# Trial notes: a minibinder against a guanylyltransferase

The target is a probable molybdenum cofactor guanylyltransferase from Prolixibacteraceae; enzymes of this family attach a GMP unit to the molybdenum cofactor. The binder is a 63-residue minibinder.

Target sequence: MQLTGIILAGGKSSRMGKDKALLELKEQTLLQRAIHFCQSFCDEILISSNSLEHEVEGIQIVSDEISDCGPIGGIYSCLKKSKNDWNFVISVDAPFVEMDFVSFLVAQKDSFDAVVPVHKNGREPLIALYHKKLLPVIETRLITGDYKMQFLLQKVHTNYIDAKGWIKKYPRLFFNINYPEDLKTEKEN

Starting binder sequence: NQEELSKLSYEEMGRLFEEIIRELRRLRAQGIPADSPEMQDKFRRLNELPEAYLEKVRREAAQ

Backbone model:
């Protein structure tokens, strides 16, 4: 598929006292899991990170051009490097995203600028599709100091996809790993 | 002016966007306040141009 996987591996994961991307689930790091997931449907993979510890042979690591901008900064730097118009963004924190859900998002692209899941607990801008045409809008926001993903998505043609039925099918679909004990619970399930 | 911007080619839009950014950075380096008329003009143009760019891309995708 002509799709670039943008894996958000960096940022402020210090809440756990460890590099979250390198924590293991079922004998793979969260970063390895995200890579293997994207390899099944992406023809390019970019790792968004400022840490050389996240280097993986054969996969380009992309550091932030502008520091301390949150996830929008990493997305920006990767979109500039991407060879494809459409990009799937995923955080290493979300190891339970399913392939058929991503296929559903891809089918919802139409003429939109982004495809973003929504459910009762909010929106998932870090498990979402972004078109490279967003680059000028994102650059403007970085220059003006507005780094909130939700405000970017309000300014553009975003397809907000109701994910309620998908959560019923996959209860853990949007579950984030925030603490080491989250990994132990998910192993047993 | 979205009508005038919509007539630009992608290359022309790109060059104009880069020019506006250069001018904004120069004004910042000179200490011109963000609320000055000159700075506000640059912010307005930086918002208008990406909107026109997106509209052009959408129209071509629909054809």

The site considered here is a mixed patch. Target helices supply Lys133, Pro136, Val137, Glu139, Thr140, Ile143, Thr144 and Lys155, and loops supply Ile66, Ser111, Asp113 and Val156. Greasy side chains therefore sit among charges of both signs. In the binder, positions 17 to 28 discussed below lie on helix 2 and positions 43 to 61 on helix 3.

Structures and outcomes alike are computed by a prediction model; nobody has measured binding. The model does not place the starting binder on the target with any confidence, so its contacts cannot be listed. Each trial is compared with the reference, the best design so far.

## Trial 1: I20Y, I21D, P50I

Two neighboring isoleucines on helix 2 become tyrosine and aspartate, and Pro50 on helix 3 becomes isoleucine. No reliable contacts are known for the old residues.

Once this variant is considered, binding to the target is expected to decrease relative to the reference, which stays as it is. The new side chains have no trustworthy placement either. I21D puts a charge where a greasy side chain was, which may hurt, but the contacts cannot confirm it.

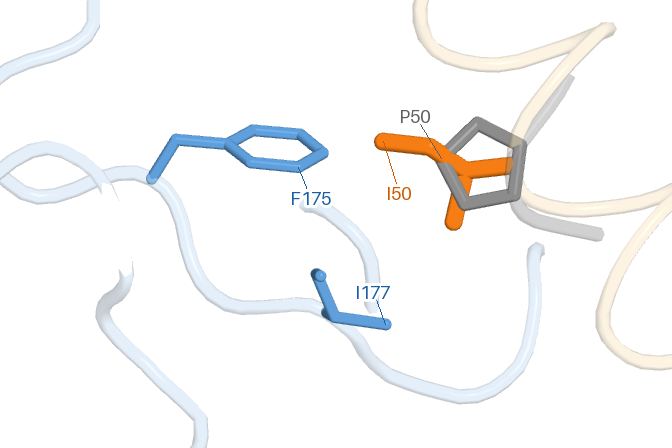
Close-up of P50I with the target's Phe175 and Ile177 drawn; the old side chain is gray, the new one orange and the target's residues blue. Each close-up shows one of several predicted models, with close polar atoms joined by dashes; the text counts only contacts that most of the models share.

## Trial 2: F43G, V57M, R58K

All three changes fall on helix 3. Phe43 loses its whole side chain, Val57 becomes the longer methionine, and Arg58 becomes lysine, keeping its positive charge. What the old residues touch is unresolved.

What this variant does to predicted binding, relative to the reference, is reduce it, and none of the changes is kept. The model still settles on no dependable pose. Glycine tends to loosen helices, so F43G is a plausible contributor, though not an isolated one.

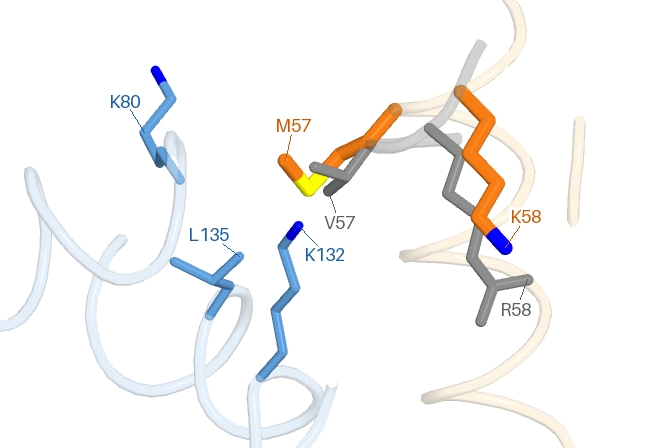
Close-up of R58K and V57M, with the target's Lys80, Lys132 and Leu135 drawn.

## Trial 3: F17Q, F43L

Each change removes an aromatic ring: Phe17 on helix 2 becomes the polar glutamine, and Phe43 on helix 3 becomes leucine. Neither phenylalanine has an assigned partner on the target.

The modeled complex suggests that the pair, versus the reference, loosens binding to the target. The reference keeps both phenylalanines. With the variant's placement also uncertain, no contact explains the loss, and the two changes cannot be told apart.

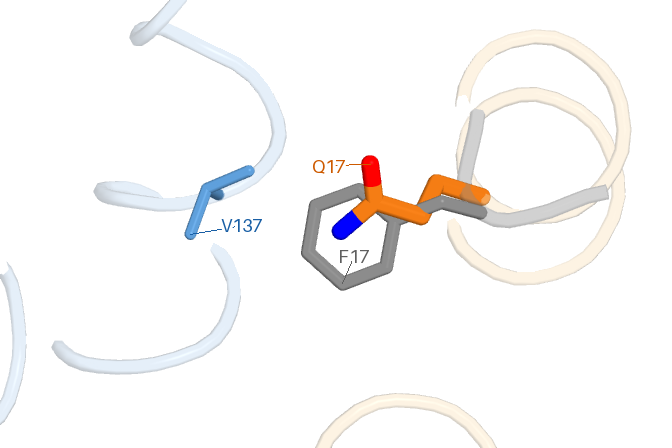
Close-up of F17Q, with the target's Val137 drawn.

## Trial 4: N47S, L54Y, R58E

On helix 3, Asn47 shrinks to serine, Leu54 becomes the larger, aromatic tyrosine, and Arg58 swaps a positive charge for a negative one. The old contacts are again undefined.

With these three changes, predicted binding is expected to decrease relative to the reference, which is retained. The variant's pose is no clearer. Reversing the charge at position 58 is the most drastic chemical step, but nothing here shows that it causes the drop.

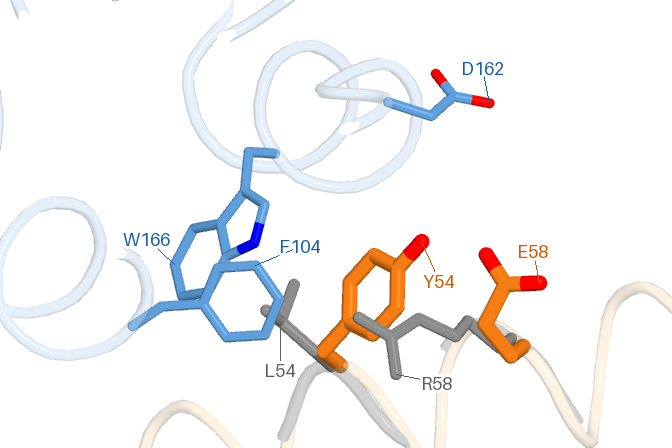
Close-up of L54Y and R58E, with the target's Phe104, Asp162 and Trp166 drawn.

## Trial 5: R28E, L54I, V57I

Arg28, near the end of helix 2, becomes glutamate, another charge reversal. On helix 3, Leu54 and Val57 both become isoleucine and stay greasy. There are no firm starting contacts to compare.

The effect of this variant on predicted binding, relative to the reference, is to reduce it, so the reference stands. The model remains unsure where the binder sits. R28E changes the chemistry most, which makes it a suspect and no more than that.

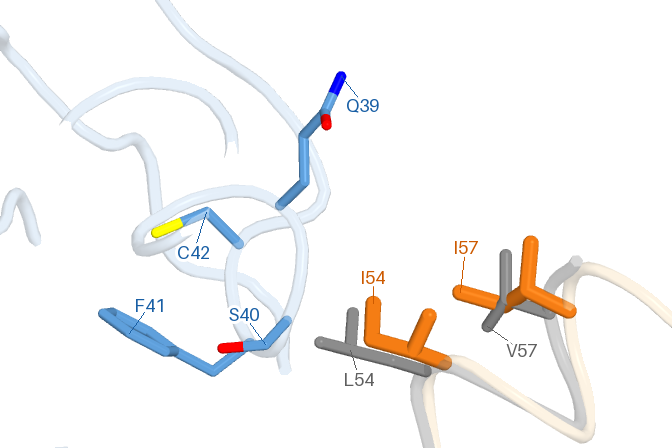
Close-up of L54I and V57I, with the target's Gln39, Ser40, Phe41 and Cys42 drawn.

## Trial 6: L54P, V57W, R58Q

Helix 3 changes at three nearby positions: Leu54 to proline, Val57 to the bulky tryptophan, and Arg58 to the uncharged glutamine. The old side chains have no settled partners.

The modeled complex suggests that this trio, versus the reference, loosens binding to the target, and it is set aside. No credible interface appears. Proline within a helix usually disrupts it, so L54P may contribute.

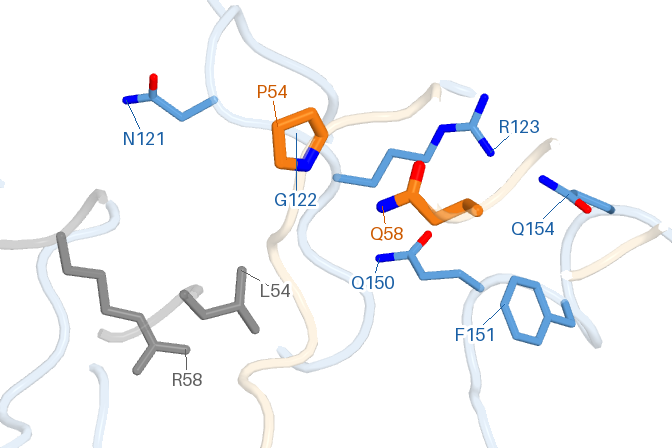
Close-up of R58Q and L54P, with the target's Asn121, Gly122, Arg123, Gln150, Phe151 and Gln154 drawn.

## Trial 7: F17Q, L27M, P50S

Phe17 becomes glutamine again, now alongside two other changes: Leu27 on helix 2 to methionine, and Pro50 on helix 3 to serine. Contacts of the old residues remain unknown.

For this variant, binding to the target is expected to increase greatly relative to the reference. All three changes are carried forward. The model now shows a confident interface: the Gln17 side chain hydrogen-bonds to the backbone of the target's Pro136 and to Thr140, and also lies against Pro136. Ser50 packs against Thr140, while Met27 has no steady contact. Polar Gln17 seems to suit this spot, but the gain belongs to the trio.

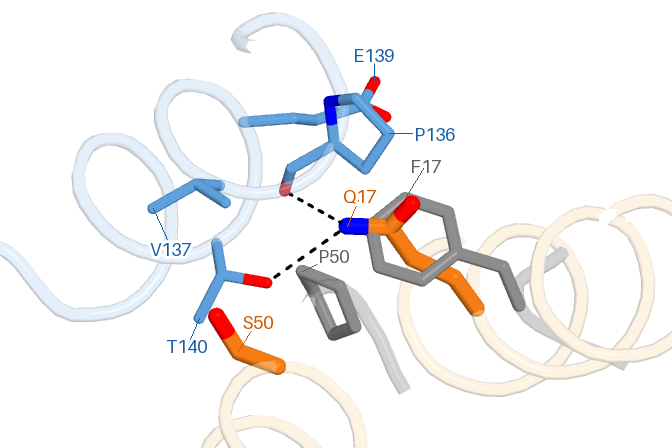
Close-up of F17Q and P50S, with the target's Pro136, Val137, Glu139 and Thr140 drawn.

## Trial 8: I21L, V57N, A61S

Ile21 packs against the target's Glu139 and Ile143. Val57 makes only slight contact with Asp113 and Lys133, and Ala61 is just within reach of Ser111. They become leucine, asparagine and serine.

What this variant does to predicted binding, relative to the reference, is reduce it by a wide margin. The reference is unchanged. The confident placement is lost, so no new contacts can be read. Swapping greasy Val57 for polar asparagine may contribute, but the three effects are not separable.

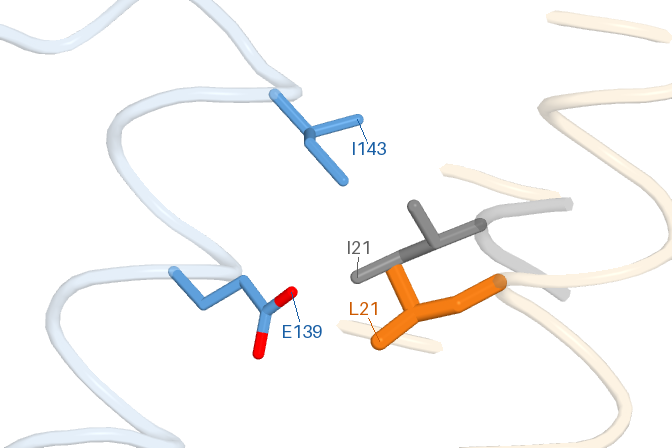
Close-up of I21L, with the target's Glu139 and Ile143 drawn.

## Trial 9: L46F, N47H, A61K

Leu46 packs on the target's Thr140 and Ile143. Asn47 lightly meets Thr140 and Thr144, and Ala61 grazes Ser111. The changes bring in an aromatic ring, a histidine and a positive charge.

The modeled complex suggests that this variant, versus the reference, loosens binding severely, and the changes are dropped. The binder also sits differently. Phe46 packs on Ile66, Glu139 and Ile143, and His47 hydrogen-bonds to Glu139 through both its backbone and its side chain. Lys61 packs on Lys83 and hydrogen-bonds to the backbone of Ser82, but its charge lies near that of Lys132, a likely source of repulsion.

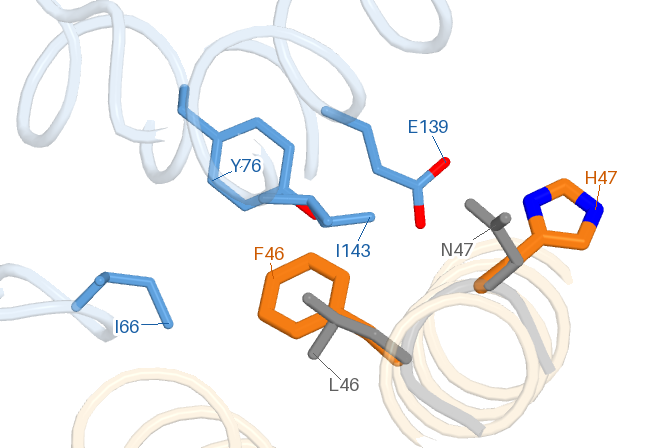
Close-up of L46F and N47H, with the target's Ile66, Tyr76, Glu139 and Ile143 drawn.

## Trial 10: I21L, L24M, E51R

Ile21 packs on the target's Glu139 and Ile143, and Leu24 lightly touches Ile143. Glu51 forms a salt bridge with Lys155. The replacements are leucine, methionine and arginine.

Once these changes are made, binding is expected to fall far below that of the reference, which carries on unaltered. The model no longer commits to a pose. Arg51 would offer a positive charge to positive Lys155, which probably contributes to the loss.

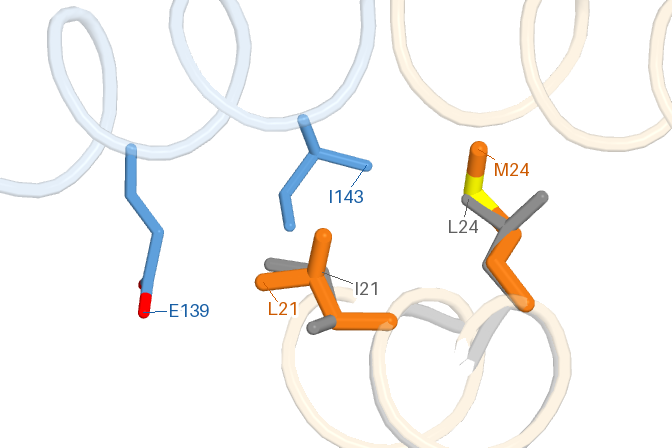
Close-up of I21L and L24M, with the target's Glu139 and Ile143 drawn.

## Trial 11: R28K, Y53I, R58N

The side chain of Arg28 hydrogen-bonds to the backbone of the target's Ile143. Tyr53 does the same to the backbone of Lys133 while packing on Pro136 and Val137. Arg58 pairs with Asp113 and packs on Val156 and His157. Lysine, isoleucine and asparagine take their places.

The effect on predicted binding, relative to the reference, is a large reduction, and the old residues stay. The interface is no longer resolved. Isoleucine cannot supply tyrosine's side-chain hydrogen bond, a likely part of the cost.

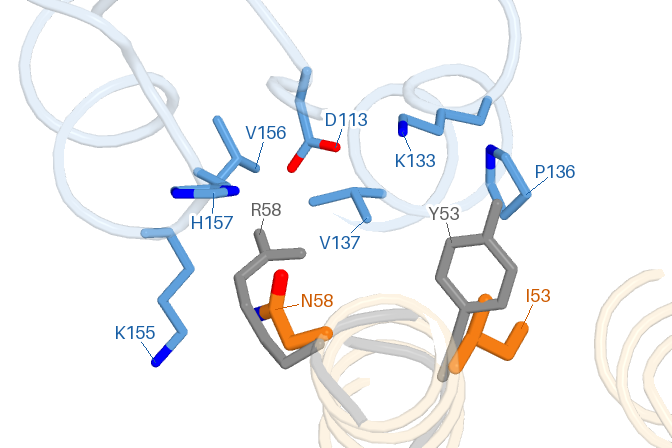
Close-up of R58N and Y53I, with the target's Asp113, Lys133, Pro136, Val137, Lys155, Val156 and His157 drawn.

## Trial 12: F43M, E51D

Phe43 packs against the target's Thr144, and Glu51 holds its salt bridge with Lys155. The first becomes the flexible, non-aromatic methionine; the second becomes aspartate, one carbon shorter with the same charge.

The modeled complex suggests that the pair, versus the reference, tightens binding to the target, a plain gain. Both changes are carried forward. Met43 still packs on Thr144 and Asp51 still pairs with Lys155, so the listed contacts do not explain the improvement or say which change matters.

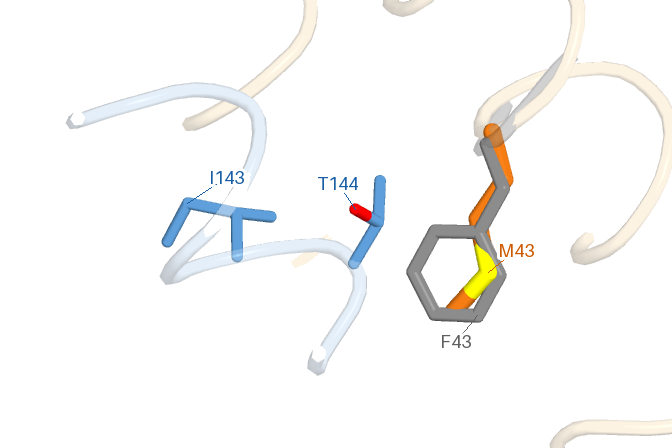
Close-up of F43M, with the target's Ile143 and Thr144 drawn.

## Trial 13: I21Y, L46N, Y53V

Ile21 packs on the target's Glu139 and Ile143, and Leu46 on Thr140 and Ile143. Tyr53 hydrogen-bonds to the backbone of Lys133 and packs on Pro136 and Val137. They become tyrosine, asparagine and valine.

With all three in place, binding is expected to decrease sharply relative to the reference, which is kept. The model finds no pose it trusts. Polar asparagine is a poor match for greasy Ile143, one likely reason among three entangled changes.

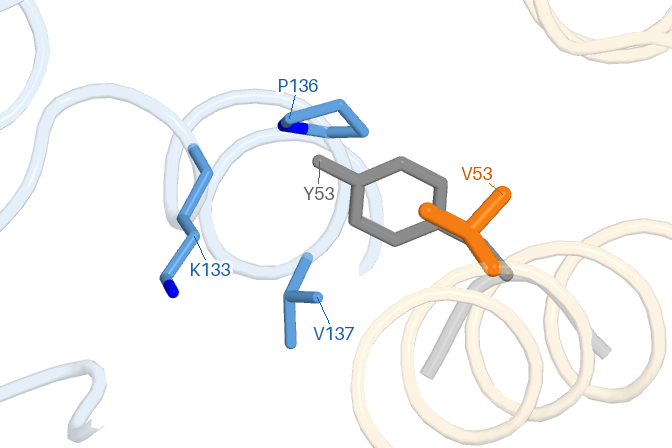
Close-up of Y53V, with the target's Lys133, Pro136 and Val137 drawn.

## Trial 14: L24I, A34D, V57L

Leu24 only brushes the target's Ile143. Ala34, in a binder loop, has no steady contact, and Val57 packs on Lys133. The changes are to isoleucine, aspartate and leucine.

What this variant does to predicted binding, relative to the reference, is improve it plainly. All three changes join the reference. Ile24 now packs properly on Ile143, Leu57 stays on Lys133, and Asp34 still touches nothing steadily. The firmer greasy contact at position 24 may help, though the changes are not tested singly.

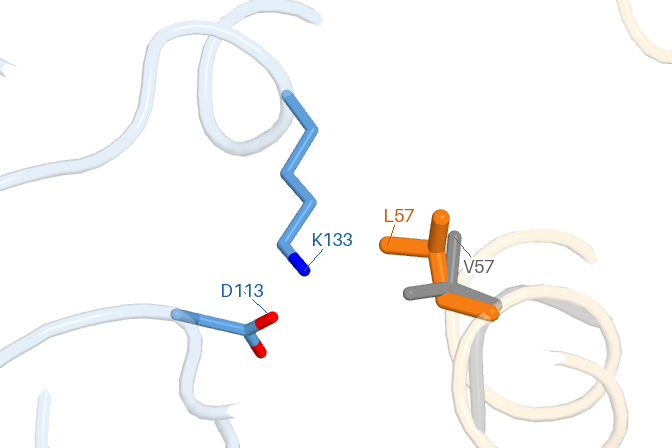
Close-up of V57L, with the target's Asp113 and Lys133 drawn.

## Trial 15: Q17F, S50P, L57V

These changes restore the starting residues at three positions. Gln17 hydrogen-bonds to the target's Thr140 and the backbone of Pro136, on which it also packs; Ser50 packs on Thr140, and Leu57 on Lys133.

The modeled complex suggests that this reversal, versus the reference, loosens binding greatly, so it is rejected. Phe17 packs on Pro136 and Glu139, Pro50 on Pro136 and Val137, and Val57 has only a faint contact with Lys133. Arg58 gains a salt bridge with Asp113, but Tyr53 loses its hydrogen bond to Lys133. Phenylalanine cannot make Gln17's side-chain hydrogen bonds, a probable part of the loss.

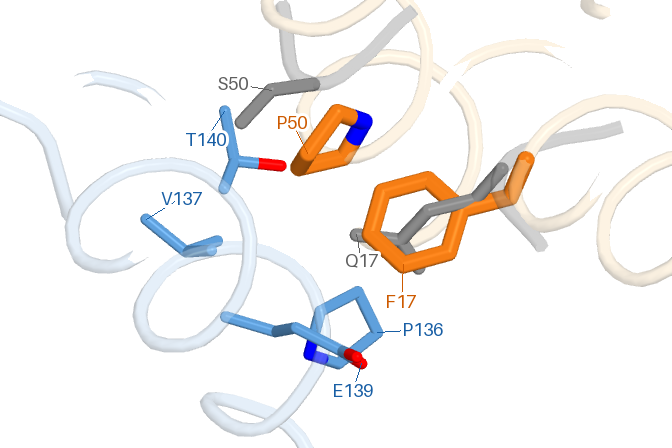
Close-up of Q17F and S50P, with the target's Pro136, Val137, Glu139 and Thr140 drawn.

## Trial 16: I21L, Y53Q

Ile21 packs on the target's Glu139 and Ile143. Tyr53 hydrogen-bonds to the backbone of Lys133 and packs on Pro136 and Val137. Leucine and glutamine replace them.

For this pair, binding is expected to drop far below the reference, which is unchanged. Leu21 keeps both partners, whereas Gln53 has only a marginal contact with Pro136. Binder Tyr10 takes up contacts with Lys133 and Pro136, and Arg25 pairs with Glu139, but the salt bridge from Asp51 to Lys155 disappears. Losing tyrosine's aromatic packing is a likely cost.

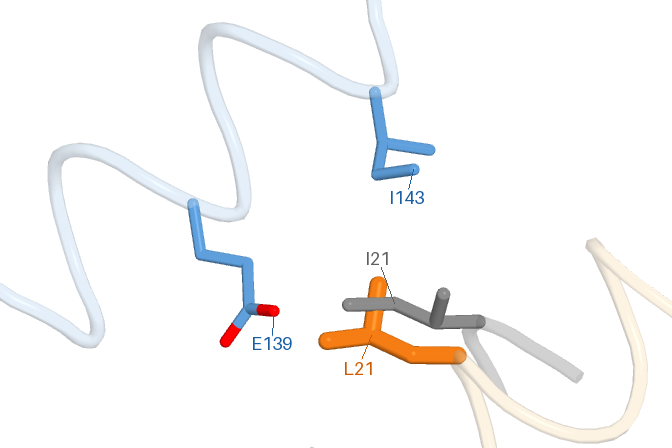
Close-up of I21L, with the target's Glu139 and Ile143 drawn.

## Trial 17: L46V, D51Y, A61P

Leu46 packs on the target's Thr140 and Ile143, Asp51 pairs with Lys155, and Ala61 lightly touches Ser111. Valine, tyrosine and proline are substituted.

The effect on predicted binding, relative to the reference, is a large reduction, and none of the changes is adopted. Val46 reaches only Thr140. Tyr51 packs on Val137 and Lys155 and hydrogen-bonds to Arg141, but has no charge to pair with Lys155; Pro61 makes no steady contact. Tyr53 also loses its hydrogen bond to Lys133. The smaller valine probably fills the greasy contact less well.

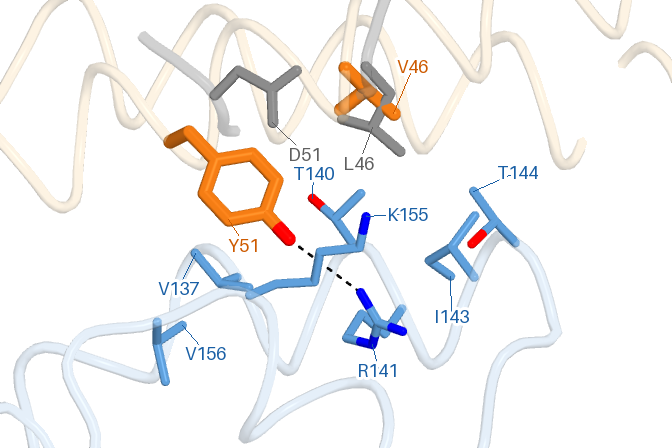
Close-up of D51Y and L46V, with the target's Val137, Thr140, Arg141, Ile143, Thr144, Lys155 and Val156 drawn.

## The best design

The best design overall is the reference set in Trial 14. It carries F17Q, L24I, L27M, A34D, F43M, P50S, E51D and V57L, and is predicted to bind far better than the starting design, in a confident pose.

Final binder sequence: NQEELSKLSYEEMGRLQEEIIREIRRMRAQGIPDDSPEMQDKMRRLNELSDAYLEKLRREAAQ

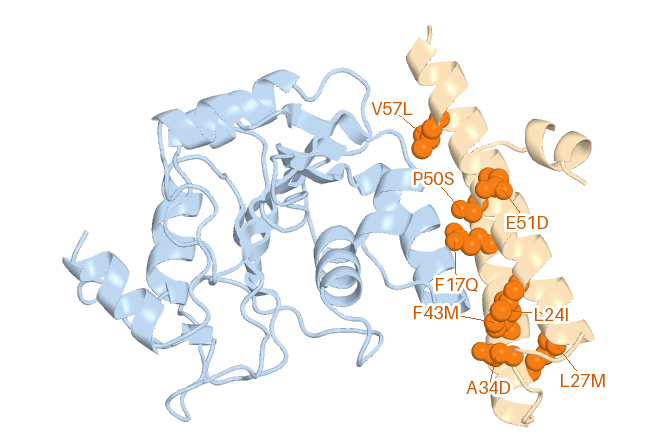
The whole final complex, with the target in pale blue, the binder in pale orange, and the side chains that differ from the start as orange spheres.

## What this target wants from a binder

The predictions favor two binder helices that combine greasy contacts with a few well-placed polar ones. On helix 2, isoleucine at 21 and 24 packs against the target's Ile143. Leucine at 21 appears only in losing combinations, even when it keeps the same contacts, so the preference for isoleucine is suggestive, not proven. At 17, glutamine suits Pro136 and Thr140 in the confident pose, although it also appears in one losing pair. Arg28 is worth keeping for its hydrogen bond to the backbone of Ile143.

On helix 3, Leu46 covers Thr140 and Ile143; phenylalanine, asparagine and valine there all come with large predicted losses. Tyr53 offers both aromatic packing and a hydrogen bond, and isoleucine, valine and glutamine all fare badly in its place. Position 51 calls for a negative charge facing Lys155, with aspartate in the best design. Small Ser50 fits beside Thr140, Met43 packs on Thr144, and greasy side chains suit 54 and 57, with leucine at both in the best design.

What to avoid, on these predictions, is a positive charge facing Lys155, a polar residue in the greasy contact with Ile143, and the loss of Tyr53. Nearly every change was tried in company, so these are leanings for single positions, not settled rules.